Student: The target is UPF0102 protein SAMN05660429_00058 from Pseudomonadota: MKRETGKLAEQKAEYYLKSKGLNAITQNFLCKLGEIDLIMSELNTLVFVEVKYRKSTLFGGAISAVSAQKIDKIKRSALIYMQQQSINAYNTACRFDVVALSGDVNHPKIEWIKNAF

The starting nanobody, numbered sequentially along its chain, is: QVQLVESGGGLVQAGGSLRLSCAASGSISGLKDMGWYRQAPGKQRELVAVISSSGFIFYADSVEGRSTISSDNAKNTVYLQLSSLKPEDTAVYYCNAALYPDSNGNIFQDYWGQGTQVTVSS

This is the structural model for those sequences.
Amino acid sequence: MKRETGKLAEQKAEYYLKSKGLNAITQNFLCKLGEIDLIMSELNTLVFVEVKYRKSTLFGGAISAVSAQKIDKIKRSALIYMQQQSINAYNTACRFDVVALSGDVNHPKIEWIKNAF
Amino acid sequence: QVQLVESGGGLVQAGGSLRLSCAASGSISGLKDMGWYRQAPGKQRELVAVISSSGFIFYADSVEGRSTISSDNAKNTVYLQLSSLKPEDTAVYYCNAALYPDSNGNIFQDYWGQGTQVTVSS
């Protein structure tokens, strides 16, 4: 049940970002050092996306920042992704975004934080 | 390989309706979603609507309330019903299918139709 809701939240985040002009590259990239929820592109920039979901909005709306430990794992995983895909390391721009969803997963409030870390 | 065959475009007056169809054939195992995009002259292609293989539906804000996406899984066909059409809806509409990566890949596989013109006159 929670795993299914998390999948729906990630799917909603992907489609939301696509509606904002981003292209979807892949999802749920897993490597030894960590995982990345979504990998997107905006023009020539790789966008690594962390998706956060909260079911309840009763305790205030602000979604916490991603922890320093999680940030390190995401950044290290992004490097592994680029290496595995033979992406040009000399001149490839990238950034790390957060998409925070809250409330009913079918009709969530969505907050997109560009360059979140 | 996946082939997408689109139909249903044309010329329509503002306030009118059109139904677009997209039939998918070929190797569609691992289908993630199908959807519709549109591109007006001089603009980037933009998402209109998407339906996932599990039936999850998303509409872009520009067409919400004026469009309905649906699928006929027996025919591997996706439909887009457009209503209350405006001149701003004039564009080439492209069908898209995305497949999950196979065991050797990490990238979604995107397939596109040839596009069908929708022209809305005032």

Tutor: Every structure and every effect on binding here is a computed prediction, presumably a reasonable guess, but not a measurement.

Student: What happens with Ile107 to Leu together with Phe108 to Leu, in the binder's CDR3?

Tutor: Computed binding goes down, so the starting design remains the current lead. Phe108 lies along a target strand from Ala24 to Gln27. Leu108 keeps the backbone hydrogen bond to target Ile25 but packs only against Ala24, and Leu107 merely grazes Ile25, where isoleucine sits snugly. Losing the broad ring may be the cost, though the two substitutions cannot be separated.

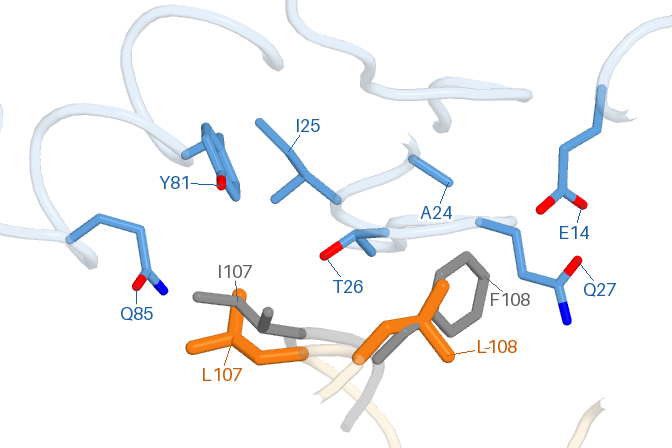
Ile107 to Leu and Phe108 to Leu near target Ala24 to Gln27, with old side chains gray, new ones orange and target residues blue. Throughout, dashed lines are the polar contacts of just the one model drawn; the description keeps to bonds found in a majority of the models.

Student: And Ile107 to Met alone?

Tutor: That is predicted to strengthen binding, and this mutant becomes the current lead. Both side chains rest against target Ile25, so the contacts don't explain the gain. Flexible, unbranched methionine may simply fit the loop more easily.

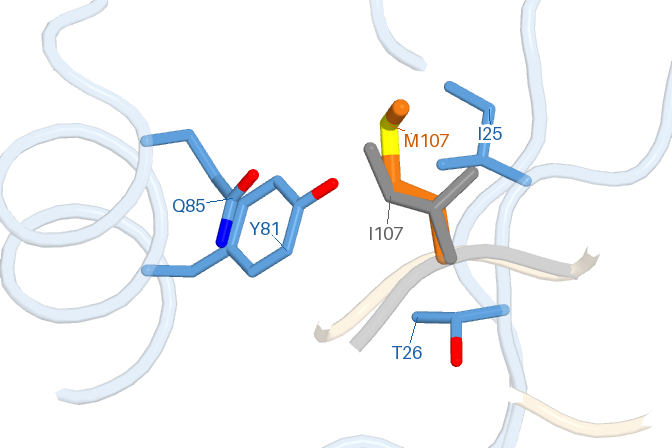
Ile107 to Met beside target Ile25, Thr26, Tyr81 and Gln85.

Student: In CDR2, what about Ser52 to Phe with Phe56 to Leu?

Tutor: Computed binding goes down sharply, and the mutant cannot be placed reliably on the target. In the current lead, Ser52 brushes Gln11 and Tyr15 of a target helix, while Phe56 covers both, along with Leu8 and Lys12. A bulky ring may not fit where serine sits, but neither substitution is isolated.

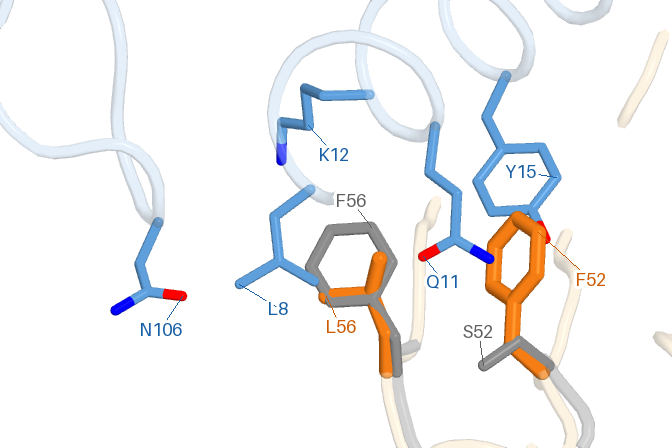
Ser52 to Phe and Phe56 to Leu, overlaid on the earlier pose near target Leu8, Gln11, Lys12 and Tyr15.

Student: What does Asp33 to Arg do in CDR1?

Tutor: It is predicted to weaken binding greatly, leaving no dependable model of the complex. Asp33 sits near the target's negative Glu14, so a positive charge might look attractive. But Asp33 also packs against target Tyr15 and hydrogen bonds to it. The much longer arginine probably spoils that fit, and may be repelled by target Lys18.

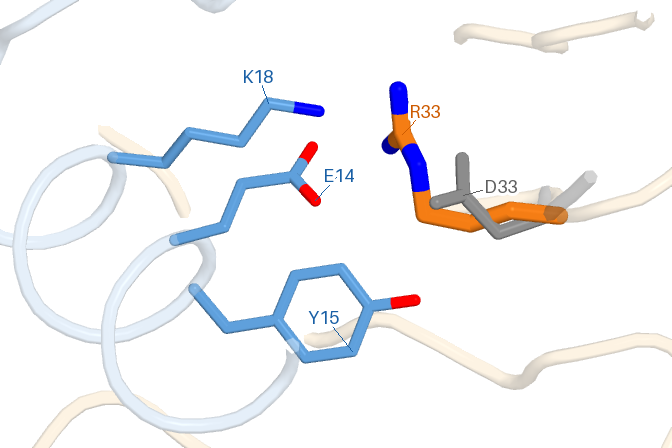
Asp33 to Arg, overlaid on the earlier pose near target Glu14, Tyr15 and Lys18.

Student: How does Phe108 to Tyr fare?

Tutor: Computed binding drops steeply, for just one added hydroxyl. Tyr108 touches target Ala24 and hydrogen bonds to its backbone, but gives up the packing along Ile25 to Gln27 and the backbone pairing with Ile25. Binder Met107 loses its hold on Ile25 too. New hydrogen bonds from binder Tyr100 to target Gln27 and binder Asn106 to target Asn28 don't compensate. Satisfying the hydroxyl seems to pull the ring out of place.

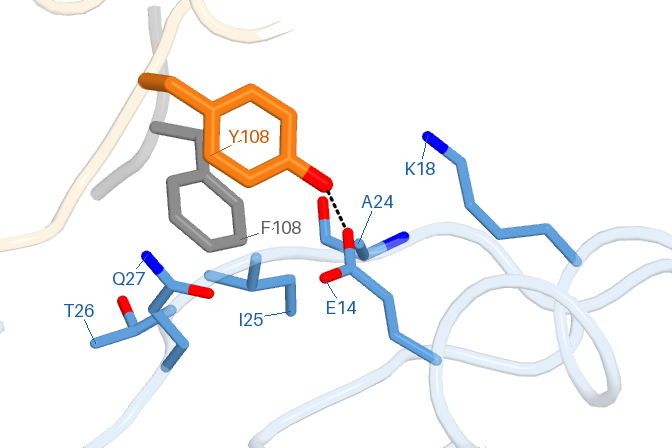
Phe108 to Tyr beside target Glu14, Lys18 and Ala24 to Gln27.

Student: What about Val50 to Tyr, in CDR2?

Tutor: Binding is predicted to weaken severely, and no clear binding arrangement emerges. Val50 offers a compact hydrophobic surface to the ring of target Tyr15. There is probably too little room for a second large ring.

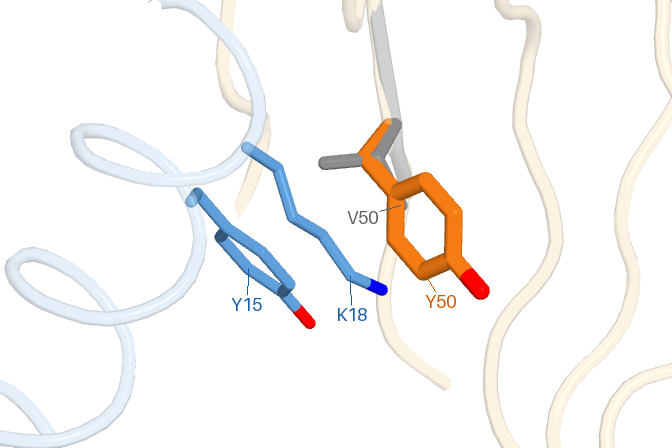
Val50 to Tyr, overlaid on the earlier pose near target Tyr15 and Lys18.

Student: And Tyr100 to Leu, in CDR3?

Tutor: Computed binding is essentially unchanged, so the current lead stays. Either residue only skims target Gln27, suggesting that the ring matters little. Binder Met107 also stops packing against target Ile25, with no evident net cost.

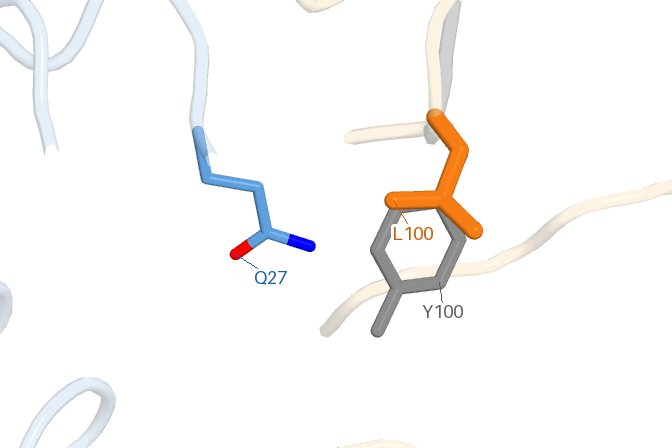
Tyr100 to Leu beside target Gln27.

Student: What comes of Met107 to Gly?

Tutor: Computed binding holds about level, and methionine is kept. Glycine makes only glancing contact with target Ile25 and Thr26, and the backbone hydrogen bond from binder Asn106 to Thr26 disappears. Since the whole side chain can go, packing at position 107 appears dispensable. Methionine's earlier gain may have come from removing isoleucine.

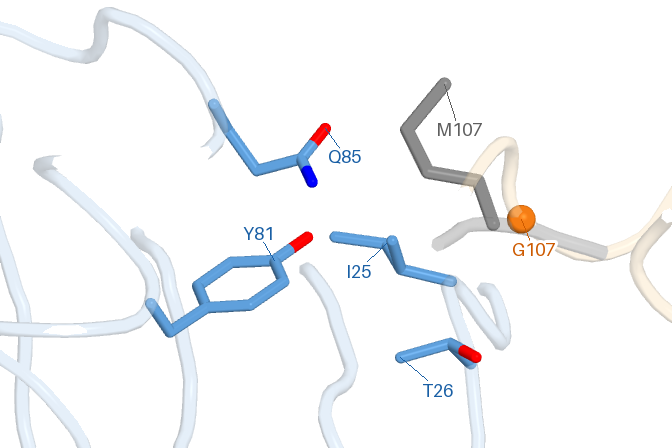
Met107 to Gly beside target Ile25, Thr26, Tyr81 and Gln85.

Student: Suppose Asp33 to Asn is combined with Phe108 to Ala?

Tutor: The pair is predicted to weaken binding drastically, and the binder's position becomes uncertain. Asparagine removes the like charge near target Glu14 but changes the hydrogen bonding group offered to Tyr15. Alanine strips away the ring that covers the target strand. The other mutants at 108 make that a plausible cause, although Asn33 could contribute.

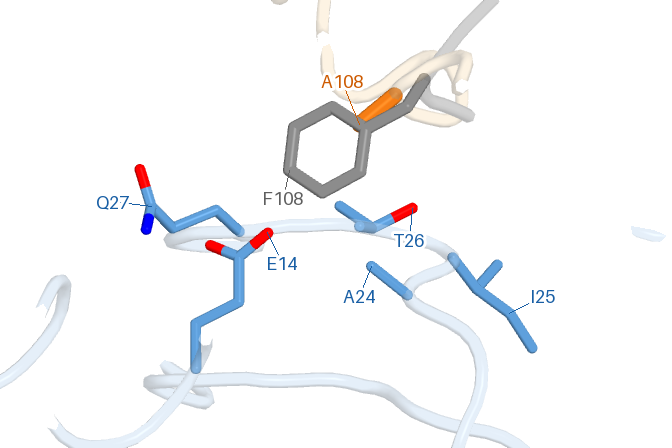
Phe108 to Ala beside target Glu14 and Ala24 to Gln27.

Student: What about Lys32 to Gly, in CDR1?

Tutor: Computed binding goes far down, with no trustworthy placement of the binder. Lys32 forms a salt bridge with target Glu14, which apparently outweighs its closeness to the positive target Lys18. Glycine cannot make that bridge and may also loosen the loop.

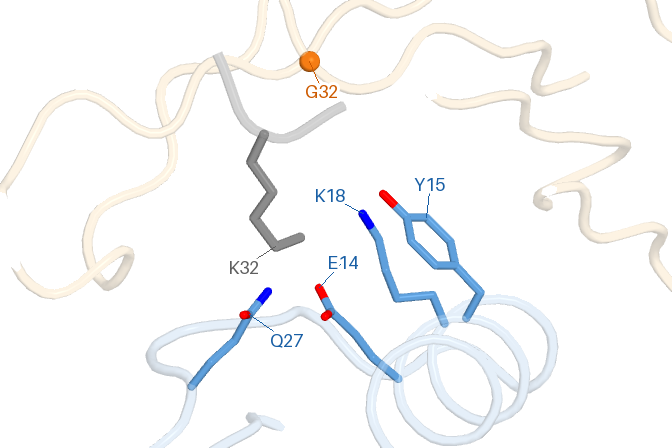
Lys32 to Gly beside target Glu14, Tyr15, Lys18 and Gln27.

Student: And Phe58 to Leu, in CDR2?

Tutor: This is predicted to weaken binding greatly, and the complex is no longer well defined. Phe58 spreads across Lys12, Tyr15, Tyr16 and Ser19 on the target helix. Leucine is hydrophobic too, but presumably cannot replace a flat ring that spans successive helical turns and meets both tyrosines.

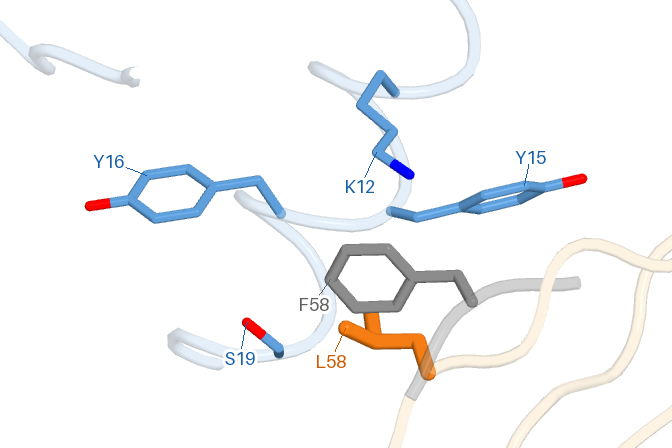
Phe58 to Leu beside target Lys12, Tyr15, Tyr16 and Ser19.

Student: How about Ser52 to Leu with Asn106 to Trp?

Tutor: Computed binding falls a long way, and the mutant has no convincing docked position. Both substitutions add bulk, one where Ser52 approaches target Gln11 and Tyr15, the other where the CDR3 backbone at Asn106 hydrogen bonds to target Thr26. Crowding at either site could be responsible. Both mutants that enlarge Ser52 fare badly, but each carries another substitution.

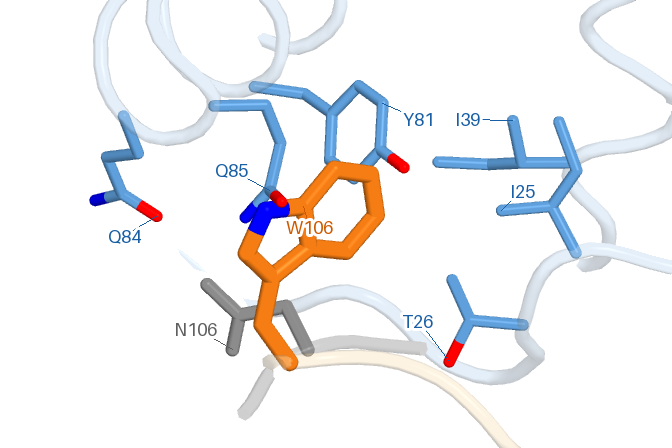
Asn106 to Trp, overlaid on the earlier pose near target Ile25, Thr26, Tyr81 and Gln85.

Student: What does Phe58 to Tyr do?

Tutor: Computed binding goes down, though less than with leucine. The ring still lies against target Lys12, Tyr15 and Tyr16, but the contact with Ser19 is lost. An aromatic ring seems to preserve most of the fit, while the hydroxyl may shift it or be awkward to bury.

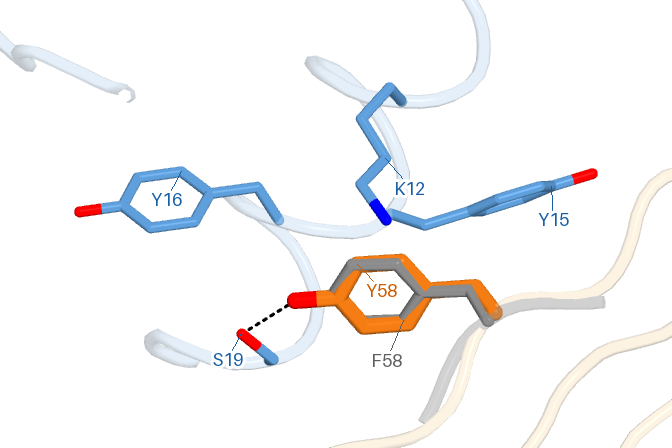
Phe58 to Tyr beside target Lys12, Tyr15, Tyr16 and Ser19.

Student: And Tyr100 to Phe with Asn106 to Gly?

Tutor: Together they are predicted to strengthen binding, and both join Met107 in the current lead. Their own contacts hardly change: Phe100 skims target Gln27, and Gly106 keeps the backbone hydrogen bond to Thr26. Nearby, however, binder Asn104 now packs against target Phe29 and hydrogen bonds to the backbone of Leu30, while the backbone of binder Gly105 bonds to target Gln85. Met107 lets go of target Ile25. Glycine's flexibility may let the loop settle differently, but the credit belongs to the pair.

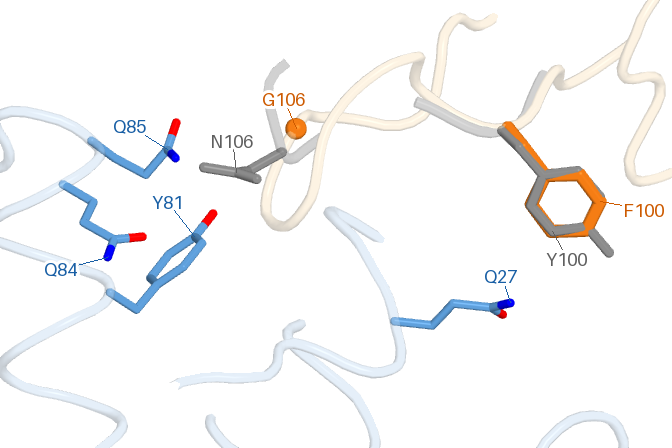
Tyr100 to Phe and Asn106 to Gly near target Gln27, Tyr81, Gln84 and Gln85.

Student: Next door, what happens with Gly105 to Pro?

Tutor: Computed binding goes down heavily. The hydrogen bond to target Gln85 vanishes, proline finds no lasting contact, and binder Asn104 loses both target Phe29 and Leu30. Proline restricts the backbone and lacks an amide hydrogen, so it probably prevents the loop shape those contacts need.

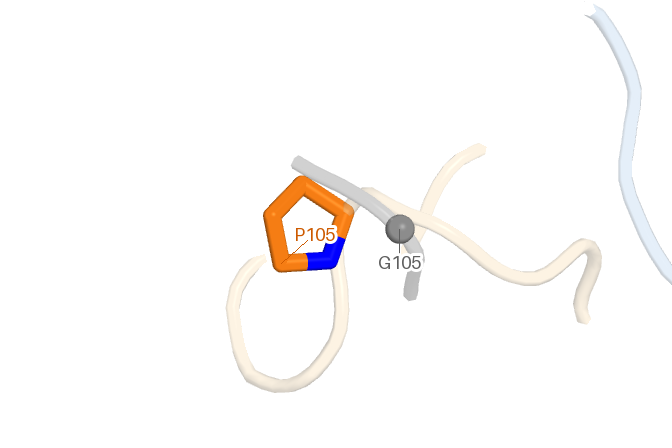
Gly105 to Pro, with the old binder overlaid on the new pose and no target residue close enough to draw.

Student: What about Phe56 to Val, in CDR2?

Tutor: Computed binding goes up, and Val56 is carried into the current lead. Valine keeps the packing against target Leu8, Gln11 and Lys12, though it no longer reaches Tyr15. Target Lys12 also trades its contact with binder Phe58 for a hydrogen bond to the backbone of binder Ile57. The smaller side chain may make room for that bond.

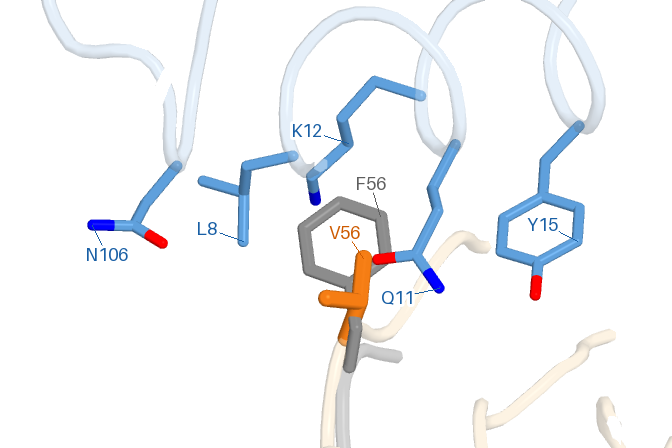
Phe56 to Val beside target Leu8, Gln11, Lys12 and Tyr15.

Student: How does Phe108 to Trp turn out?

Tutor: It is predicted to weaken binding. Tryptophan retains the strand contacts and backbone pairing and also reaches target Glu14, while binder Met107 returns to target Ile25. However, Tyr37 in the binder's framework loses its hydrogen bond to target Lys18. The larger ring may disturb its neighbours more than its extra contact is worth.

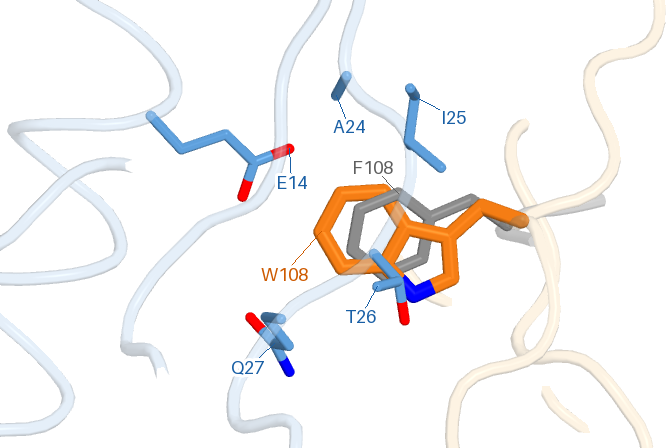
Phe108 to Trp beside target Glu14 and Ala24 to Gln27.

Student: And Val56 to Phe with Phe58 to Asn?

Tutor: Computed binding plunges, and no reliable complex is found. Position 56 returns to a less favorable but previously tolerated ring, while small, polar asparagine replaces the ring lying on target Tyr15, Tyr16 and Ser19. The other mutants at 58 point to that loss as the likelier main cause, though this pair cannot establish it.

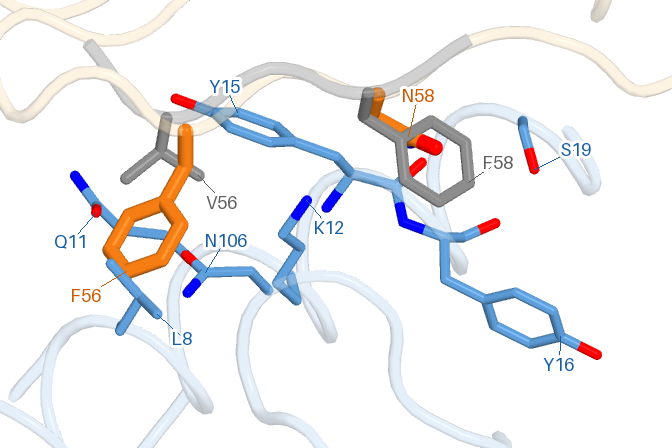
Val56 to Phe and Phe58 to Asn, overlaid on the earlier pose near target Leu8, Lys12, Tyr15, Tyr16 and Ser19.

Student: Which design comes out best overall?

Tutor: The current lead, carrying Phe56 to Val, Tyr100 to Phe, Asn106 to Gly and Ile107 to Met. Its computed binding is far stronger than the starting design's, and its confidently predicted interface also includes a salt bridge from binder framework Asp61 to target Lys20.

Its sequence is: QVQLVESGGGLVQAGGSLRLSCAASGSISGLKDMGWYRQAPGKQRELVAVISSSGVIFYADSVEGRSTISSDNAKNTVYLQLSSLKPEDTAVYYCNAALFPDSNGGMFQDYWGQGTQVTVSS

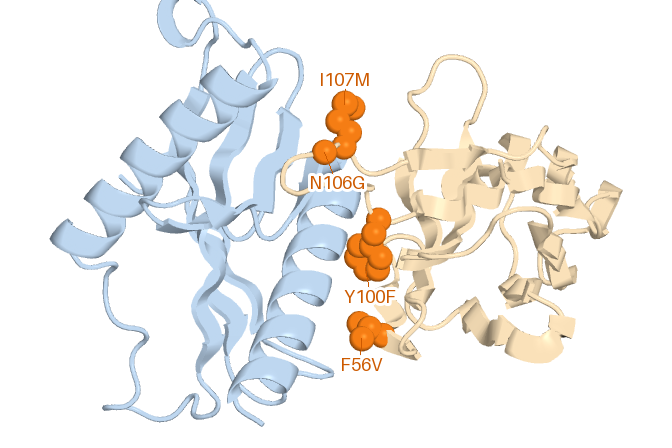
The whole final complex, with the target pale blue, the binder pale orange and side chains that differ from the start as orange spheres.

Student: So what does this target want from a binder?

Tutor: The predictions favor a binder that holds both the helix around target Tyr15 and the strand from Ala24 to Gln27, each with a phenylalanine. Binder Phe58 covers the helix, and Phe108 covers the strand while pairing with its backbone. Even other aromatic residues do less well.

Along the helix, they favor positive Lys32 opposite target Glu14, short, hydrogen bonding Asp33 against target Tyr15, and compact hydrophobic valines at binder positions 50 and 56. Keeping Ser52 small looks prudent, though the evidence is indirect. Framework Tyr37, Leu47 and Asp61 add contacts with target Lys18 to Lys20, but their importance is untested.

In CDR3, the predictions favor a loop with glycines at 105 and 106, in which Asn104 reaches target Phe29 and Leu30. Binder positions 100 and 107 are more forgiving. The changes to avoid are proline at 105, tyrosine's bulk at 50, arginine at 33, removing the lysine at 32, and replacing either Phe58 or Phe108.